The target was small ubiquitin-related modifier (SUMO).

Target sequence: MADQSQASCKTTGNNNTATGPAPASSSEYIKLRVVGQDSNEVHFRVKFGTSMGKLKKSYADRMGVDVGSLRFLFDGRRINDEDTPKTLEIEEDDIIEVYQEQVGGHFVQ

Starting minibinder sequence: LEVIRKMKIGKLYDVRFKYSEGIRAENIAYLIAKDPRNGIYILREKREGDLIFLRILKDGRVSIEFSDSIPIKIVKPEDIYVEQLN

A model of the two together, with the target as the first chain:
């Protein structure tokens, strides 16, 4: 694929080359503050490699609502299920904001 | 589990438990009541004031229930951690 001569000890598709210094981190937990519209905060500790879809589900279970009824934002951007704390560059004590999905006849959001 | 049984009323605790792989809850709460005979411990979350009900079951698992109608979560003993903060 990438024609980087296989003799160079590097392989294509290796995603850890851009990770920066040292930590392989998926075994480490960071604290996230998930904040609802009424300033209710739920705190989670999440591994860097964990699917944010799991976080969304866990929060919805904690609040007793359907996860599809909620929209999760980090730094103003919507969080997708396949995102991870690593791909979003989330740090300790960062805030995730939660909103109701669009009001009015919204059933699949 | 002996940390849960040794909790003291009025002390502040960090209560962590596993939701799923890679997801753990963390609740900072005061112990406000206990019934060790039935394995029941009631905490009040410091920030929001919600009640947290912990029950040590006969098989050693711990039942966790929140007063705001959150479904009961049951975890294995190795999946709950309690640490006194003061």
């Amino acid at each position: 694929m990438a024609d980087q001569s296989q003799a160079s000890c590097k392989t294509t598709g290796n995603n850890n080359t851009a990770t920066g210094p040292a930590p392989a981190s998926s075994s480490e937990y960071i604290k996230l503050r998930v904040v609802g519209q009424d300033s209710n905060e739920v705190h989670f500790r999440v591994k860097f490699g964990t699917s944010m879809g799991k976080l969304k589900k866990s929060y919805a279970d904690r609040m007793g609502v359907d996860v599809g009824s909620l929209r999760f934002l980090f730094d103003g951007r919507r969080i997708n299920d396949e995102d991870t704390p690593k791909t979003l560059e989330i740090e300790e004590d960062d805030i995730i904001e939660v909103y109701q999905e669009q009001v009015g006849g919204h059933f699949v959001q | 589990l002996e940390v849960i049984r040794k909790m003291k009323i009025g002390k502040l605790y960090d209560v962590r438990f596993k939701y799923s792989e890679g997801i753990r809850a963390e609740n900072i709460a005061y112990l406000i009541a206990k019934d060790p005979r039935n394995g029941i411990y009631i905490l009040r979350e410091k920030r929001e004031g919600d009640l947290i009900f912990l029950r040590i079951l006969k098989d050693g698992r711990v039942s966790i229930e929140f007063s705001d109608s959150i479904p009961i979560k049951i975890v294995k003993p190795e999946d709950i951690y309690v640490e006194q903060l003061n």

All structures and binding outcomes described here were predicted computationally, and none was measured in an experiment.

## Mutant 1: S20K

S20K ranked far lower than the starting design, which remained the incumbent. The binder's Ser20, on its first strand, had only grazed Lys54 and Ser58 of the target's helix. With lysine there, no reliable complex was predicted. A long, positive side chain beside the target's Lys54 may have brought both crowding and repulsion.

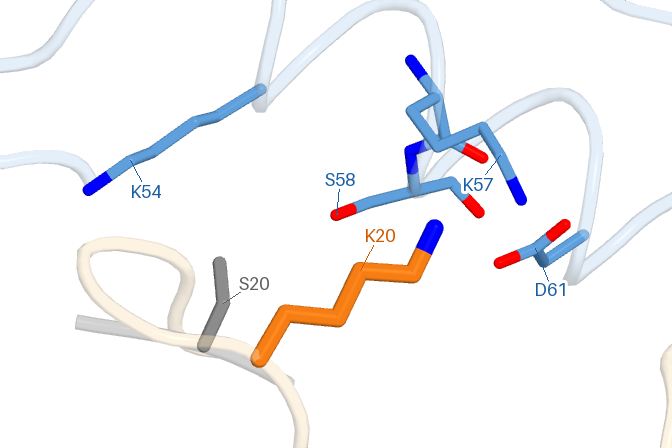
S20K overlaid on the incumbent's pose near target Lys54, Lys57, Ser58 and Asp61, with the old side chain gray, the new one orange and target residues blue. Each close-up shows one of several predicted models, with close polar atoms joined by dashes; the description keeps to bonds found in a majority of the models.

## Mutant 2: R16Y

R16Y left the ranking essentially unchanged and was not kept. On the binder's first strand, Arg16 had rested against the target's Arg45, placing two positive charges together. Tyrosine leaned on the target's Pro23 instead, and the binder shifted. Its Glu26 gained a salt bridge to target Lys31, while its Glu48 lost a hydrogen bond to the backbone of target Glu41. These changes may have offset one another.

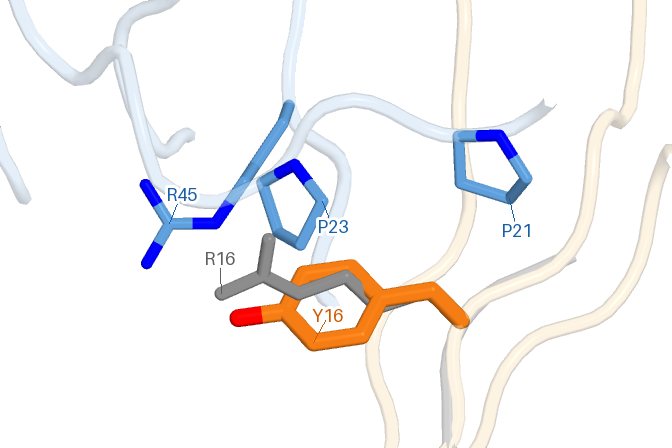
R16Y near target Pro21, Pro23 and Arg45, with the old binder overlaid on the new pose.

## Mutant 3: I23T/P71L

The double mutant I23T/P71L was far inferior by the score. Ile23, on the binder's second strand, had filled a pocket formed by the target's Phe44, Val46, Thr50, Lys54, Leu55 and Ser58, whereas the binder's loop residue Pro71 had only brushed target Asp61. The mutant could not be placed with confidence. Putting polar threonine in a largely hydrophobic pocket was the likelier cause, although neither substitution was tested alone.

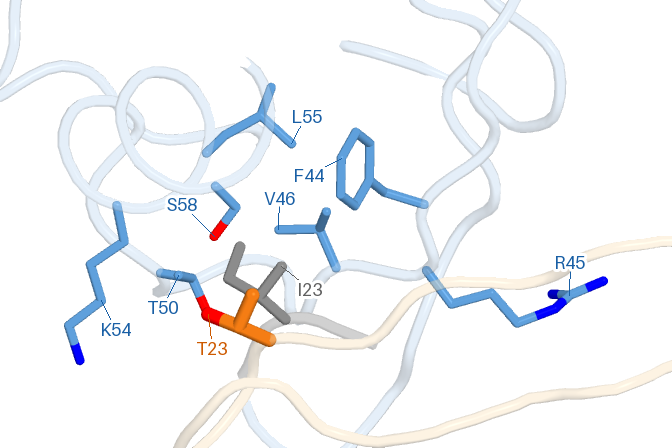
I23T overlaid on the incumbent's pose among target Phe44, Val46, Thr50, Lys54, Leu55 and Ser58.

## Mutant 4: R47T

R47T ranked level with the incumbent and was set aside. From a binder loop, Arg47 had formed a salt bridge with the target's Glu41 and hydrogen bonds to that residue's backbone and to target His43. Threonine made no lasting contact, and the binder shifted, its Arg16 no longer resting on target Arg45. Losing so much at no apparent cost suggested that these polar contacts contributed little overall.

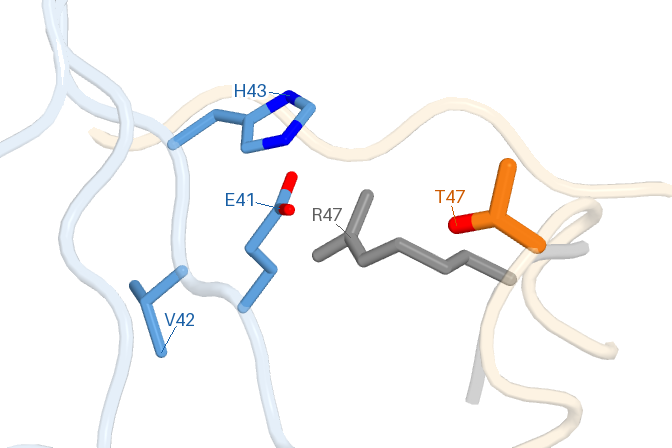
R47T beside target Glu41, Val42 and His43.

## Mutant 5: E26R

With E26R, the design was expected to be a much weaker binder. Glu26, on the binder's second strand, had paired its backbone with the target's His43 and formed a salt bridge with target Arg45. The arginine mutant had no dependable binding mode, plausibly because reversing the charge turned an attraction into a repulsion where the two strands met.

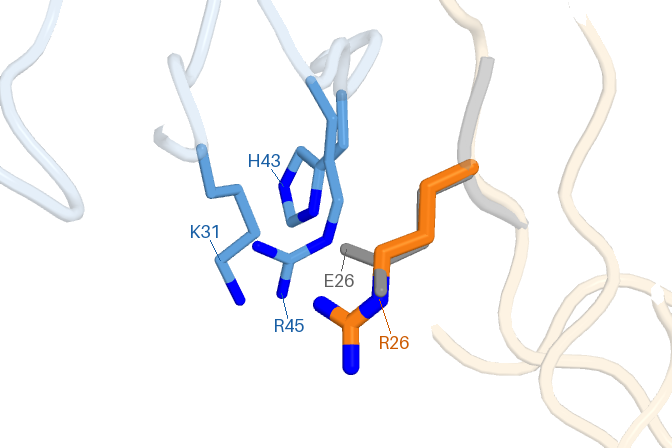
E26R overlaid on the incumbent's pose near target Lys31, His43 and Arg45.

## Mutant 6: A25I

A25I ranked higher and became the incumbent. The small Ala25 on the binder's second strand had scarcely reached the target's His43 and Phe44, but isoleucine lay against target Val42, Phe44 and Arg62. The binder also shifted, and its Glu26 gained a salt bridge to target Lys31. Side chains that branch near the backbone suit strands, and this one probably covered the target's Phe44 better as well.

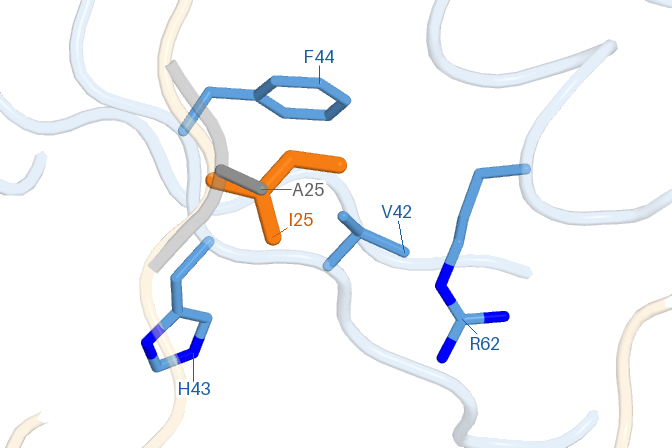
A25I among target Val42, His43, Phe44 and Arg62.

## Mutant 7: I25Q/F66Q

I25Q/F66Q ranked lower than the new incumbent. The binder's Gln25 still met target Val42 and Phe44 but no longer Arg62. On the binder's fifth strand, Phe66 had also lain against that arginine, which Gln66 hardly reached. The binder moved, and its Tyr19 lost a hydrogen bond to the same arginine's backbone. Poorer nonpolar cover around target Arg62 may explain the decline, but the two effects could not be separated.

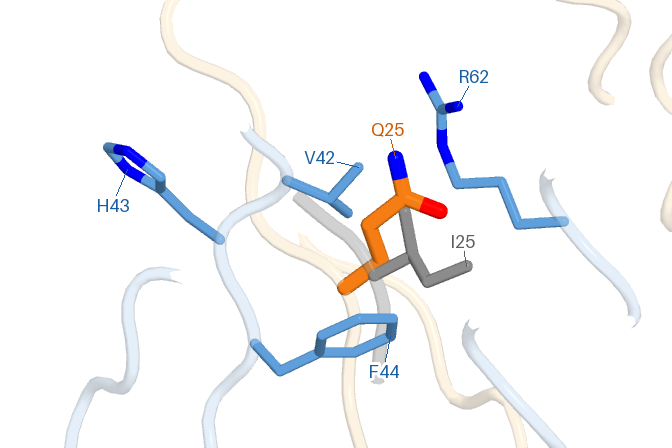
I25Q with target Val42, His43, Phe44 and Arg62.

## Mutant 8: D68E

By the score, D68E was inferior. Asp68, in a binder loop, had held a salt bridge with the target's Arg62, while glutamate found no stable partner. The charge was the same, so the extra methylene group probably put the carboxylate out of position. Even a conservative substitution can undo a salt bridge.

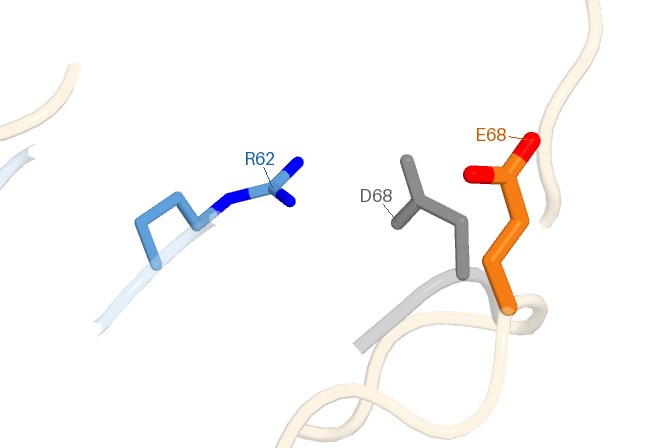
D68E beside target Arg62.

## Mutant 9: E21K

E21K was expected to bind far more weakly. Glu21, in the loop between the binder's first two strands, had shared a backbone hydrogen bond with the target's Lys54. The mutant yielded no trustworthy complex. A backbone bond alone would not explain this sensitivity to the side chain, but replacing a negative charge with a positive one near target Lys54 could.

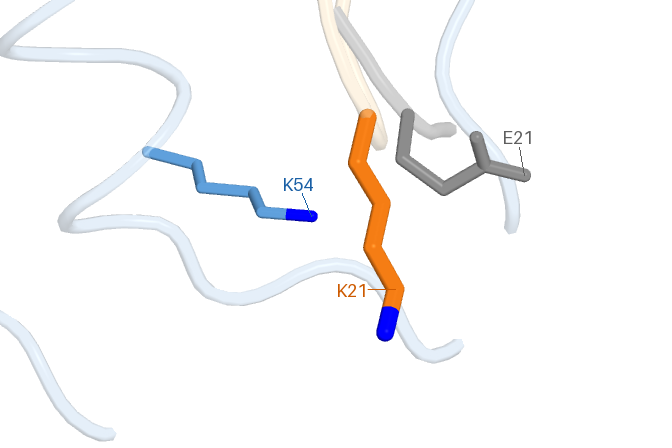
E21K overlaid on the incumbent's pose beside target Lys54.

## Mutant 10: E21K/S69P

E21K/S69P ranked far below the incumbent. The binder's loop residue Ser69 had made no persistent contact with the target, and the mutant's placement was again uncertain. Because E21K alone had been enough to cause a large drop, this result said little about proline at position 69, except that it did not rescue the design.

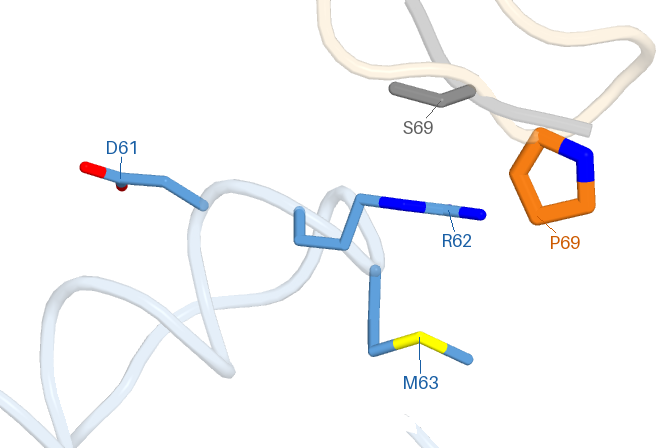
S69P overlaid on the incumbent's pose near target Asp61, Arg62 and Met63.

## Mutant 11: R16Q

R16Q was superior by the score and joined A25I in the incumbent. Neutral glutamine lightly touched the target's Pro23 and Arg45, removing the positive charge that had faced the latter. Elsewhere, the binder's Tyr19 settled against target Arg62. Relief of repulsion probably helped, but tyrosine had removed the same charge from the starting design without benefit, so the replacement's size or the presence of A25I may also have mattered.

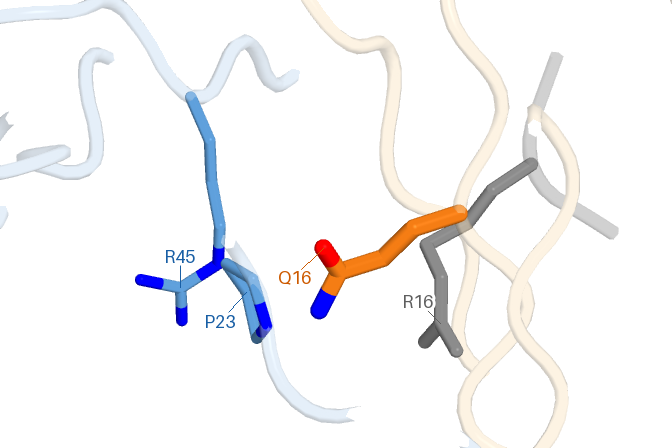
R16Q near target Pro23 and Arg45.

## Mutant 12: E83D

E83D made no appreciable difference to the ranking and was not retained. Neither glutamate nor aspartate at this position on the binder's seventh strand engaged the target consistently, so shortening the acid had little to disturb.

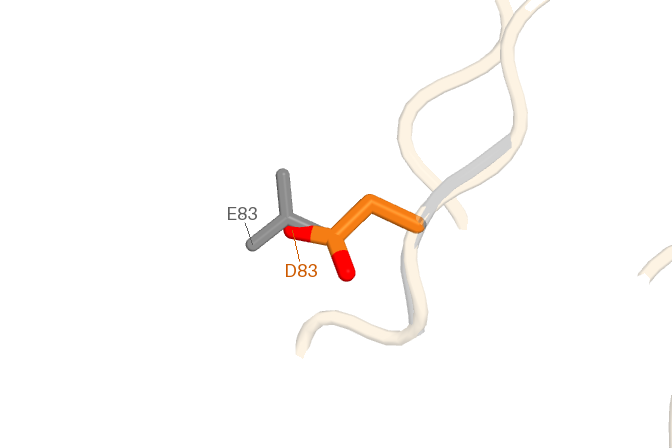
E83D with the old binder overlaid on the new pose and no target residue near enough to draw.

## Mutant 13: I25T/E83K

I25T/E83K ranked about even with the incumbent, which stayed in place. The binder's Thr25 kept contact with target Phe44 but not Val42 or Arg62, and its Lys83 had no regular partner. The binder's Tyr19 lost hydrogen bonds to target Asp61 and the Arg62 backbone, and its Ile23 parted from target Ser58. These losses did not explain the even result. Threonine branches as isoleucine does, which may have preserved what mattered, though it was not tested alone.

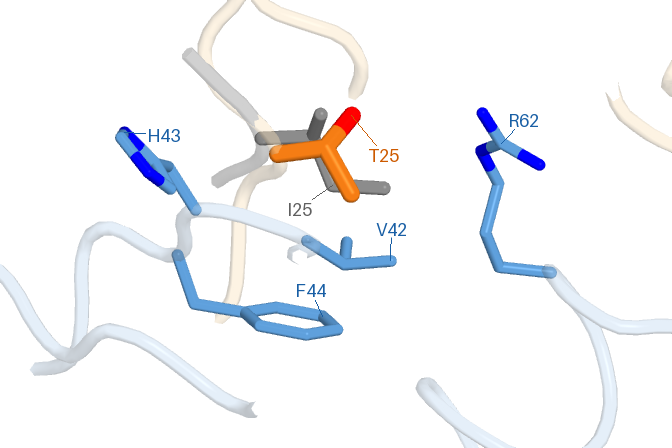
I25T among target Val42, His43, Phe44 and Arg62.

## Mutant 14: E26D

E26D was expected to be a weaker binder. Aspartate kept the backbone pairing with target His43 and the salt bridge with target Arg45, but lost glutamate's bridge to target Lys31. The target's Arg62 also lost its contact with binder Ile25 and a backbone hydrogen bond to binder Ser69. The longer acid seemingly reached its partners with less disturbance to the rest of the interface.

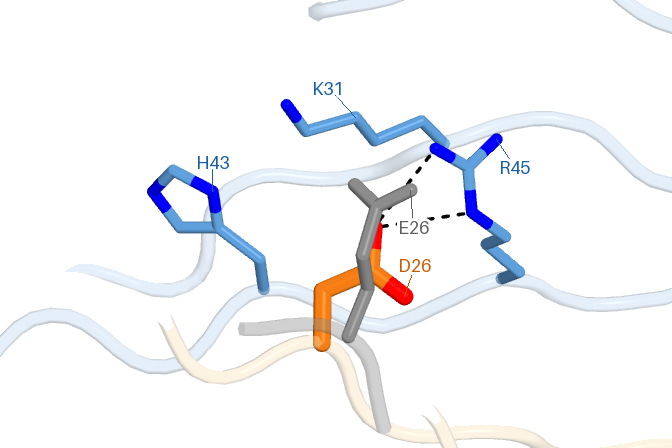
E26D beside target Lys31, His43 and Arg45.

## Mutant 15: I23V/I70P

I23V/I70P ranked far higher, and both substitutions were carried forward. The binder's Val23 stayed in the pocket against target Phe44, Val46, Lys54 and Leu55, giving up Thr50 and Ser58. In a binder loop, Pro70 just brushed target Met63, where the incumbent's Ile70 had made no sustained contact.

Nearby, the binder's Ser69 gained a hydrogen bond to target Arg62, and its Pro71 came to rest on target Met63 and Gly64, although its Tyr19 lost hydrogen bonds to target Asp61 and the Arg62 backbone. Proline restricts the backbone and may have held the loop in a shape that fitted the end of the helix. Valine may also have sat more comfortably, so neither substitution could take sole credit.

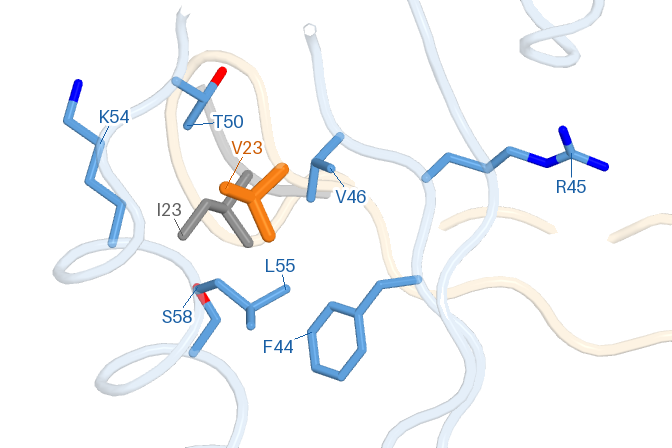
I23V among target Phe44, Val46, Thr50, Lys54, Leu55 and Ser58.

## Mutant 16: V23W

Predicted binding was much weaker with V23W. The binder's Val23 had fitted between Phe44 and Val46 on the target's strand and Lys54 and Leu55 on its helix. With tryptophan, no convincing arrangement emerged. Its double ring, although hydrophobic, was probably too large for this pocket.

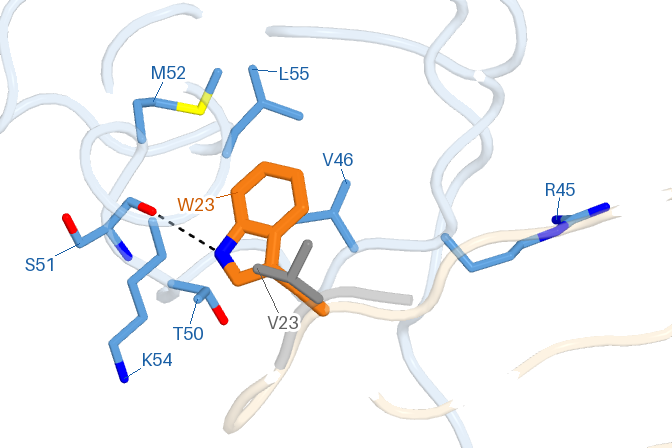
V23W near target Val46, Thr50, Met52, Lys54 and Leu55.

## Mutant 17: G22Y

G22Y proved far inferior by the score. Gly22, just before the binder's second strand, had used its backbone to hydrogen-bond with target Thr50 and the backbone of target Lys47. Tyrosine lost both bonds and lay against target Lys54. The binder's Val23, Glu26 and Pro71 lost their packing with target Lys54, Arg45 and Met63, respectively, though its Tyr19 regained a hydrogen bond to the target's Arg62 backbone. Glycine likely allowed a close approach or backbone bend that tyrosine could not.

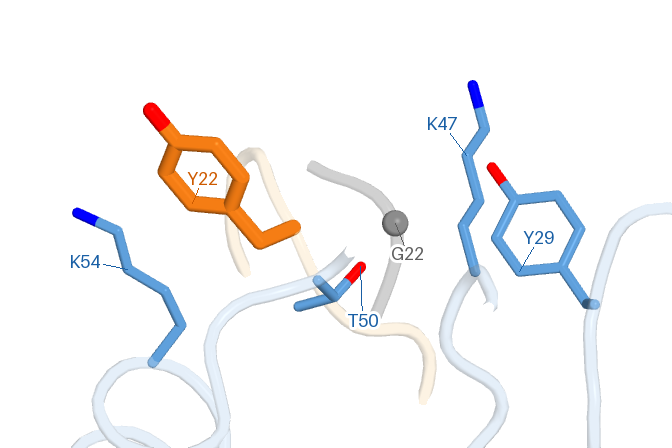
G22Y near target Tyr29, Lys47, Thr50 and Lys54.

## Mutant 18: I25R

I25R ranked much lower than the incumbent. The binder's Ile25 had nestled against target Val42, Phe44 and Arg62, and the mutant could not be positioned reliably. Arginine presumably suited this site poorly because it brought a long, charged side chain onto a hydrophobic patch beside another positive charge.

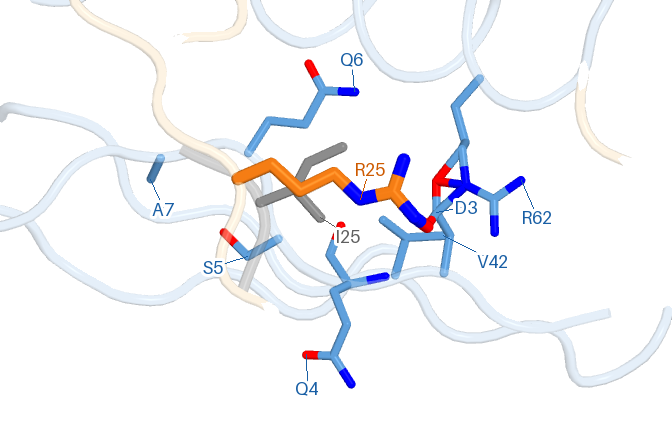
I25R with target Val42, Arg62 and the stretch from Asp3 to Ala7.

## Mutant 19: F66Y

F66Y was expected to bind about as well as the incumbent and was not adopted. Both rings lay against the target's Arg62. Aromatic rings commonly pair well with arginine, and the added hydroxyl appeared neither to help nor to interfere.

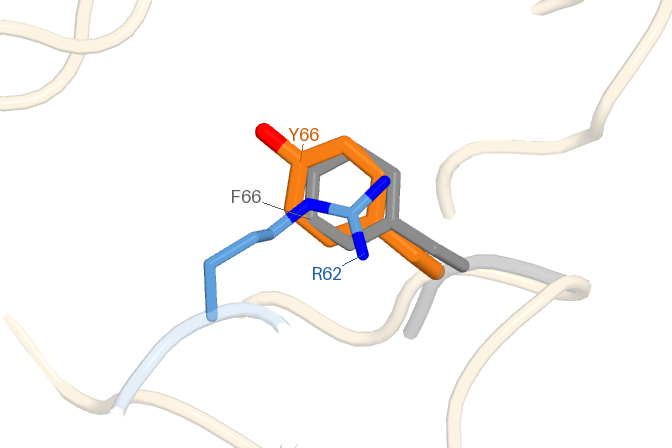
F66Y beside target Arg62.

## What the predictions favored

The best design carried R16Q/I23V/A25I/I70P, ranked far higher than the start and had a confidently predicted interface.

Final sequence: LEVIRKMKIGKLYDVQFKYSEGVRIENIAYLIAKDPRNGIYILREKREGDLIFLRILKDGRVSIEFSDSPPIKIVKPEDIYVEQLN

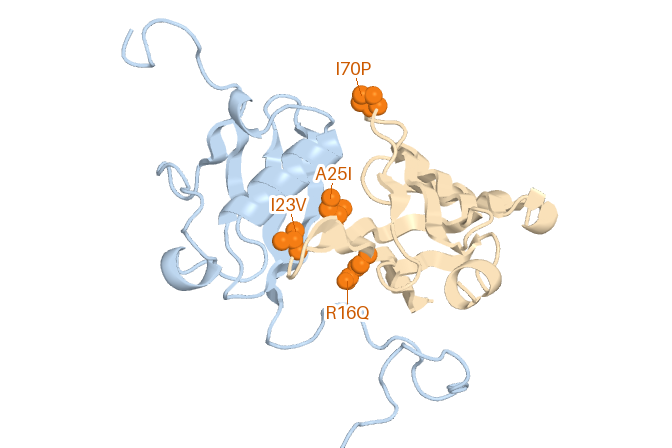
The final complex, with the target pale blue, the binder pale orange and the side chains of R16Q/I23V/A25I/I70P as orange spheres.

The predictions favored a binder that paired a strand with the target's sheet, joining the backbones of binder Gly22, Arg24 and Glu26 to target Lys47, Arg45 and His43. Along this stretch, they preferred glycine at 22, a compact hydrophobic residue at 23, a branched residue such as isoleucine over target Phe44 at 25, and glutamate rather than aspartate at 26.

A second patch centered on the target's Arg62. The best design surrounded it with Tyr19, Ile25, an aromatic ring at 66, the short acid Asp68 and a hydrogen-bonding Ser69, while its Pro70 and Pro71 lay beside target Met63. Neutral glutamine was preferred at binder position 16, whereas positions 47 and 83 tolerated the changes tried.

The predictions disfavored positive charge at binder positions 20, 21, 25 and 26, all near lysines or arginines of the target, and bulky rings at 22 and 23. Polar replacements at 23 and 66 also looked unfavorable, although that evidence came only from double mutants.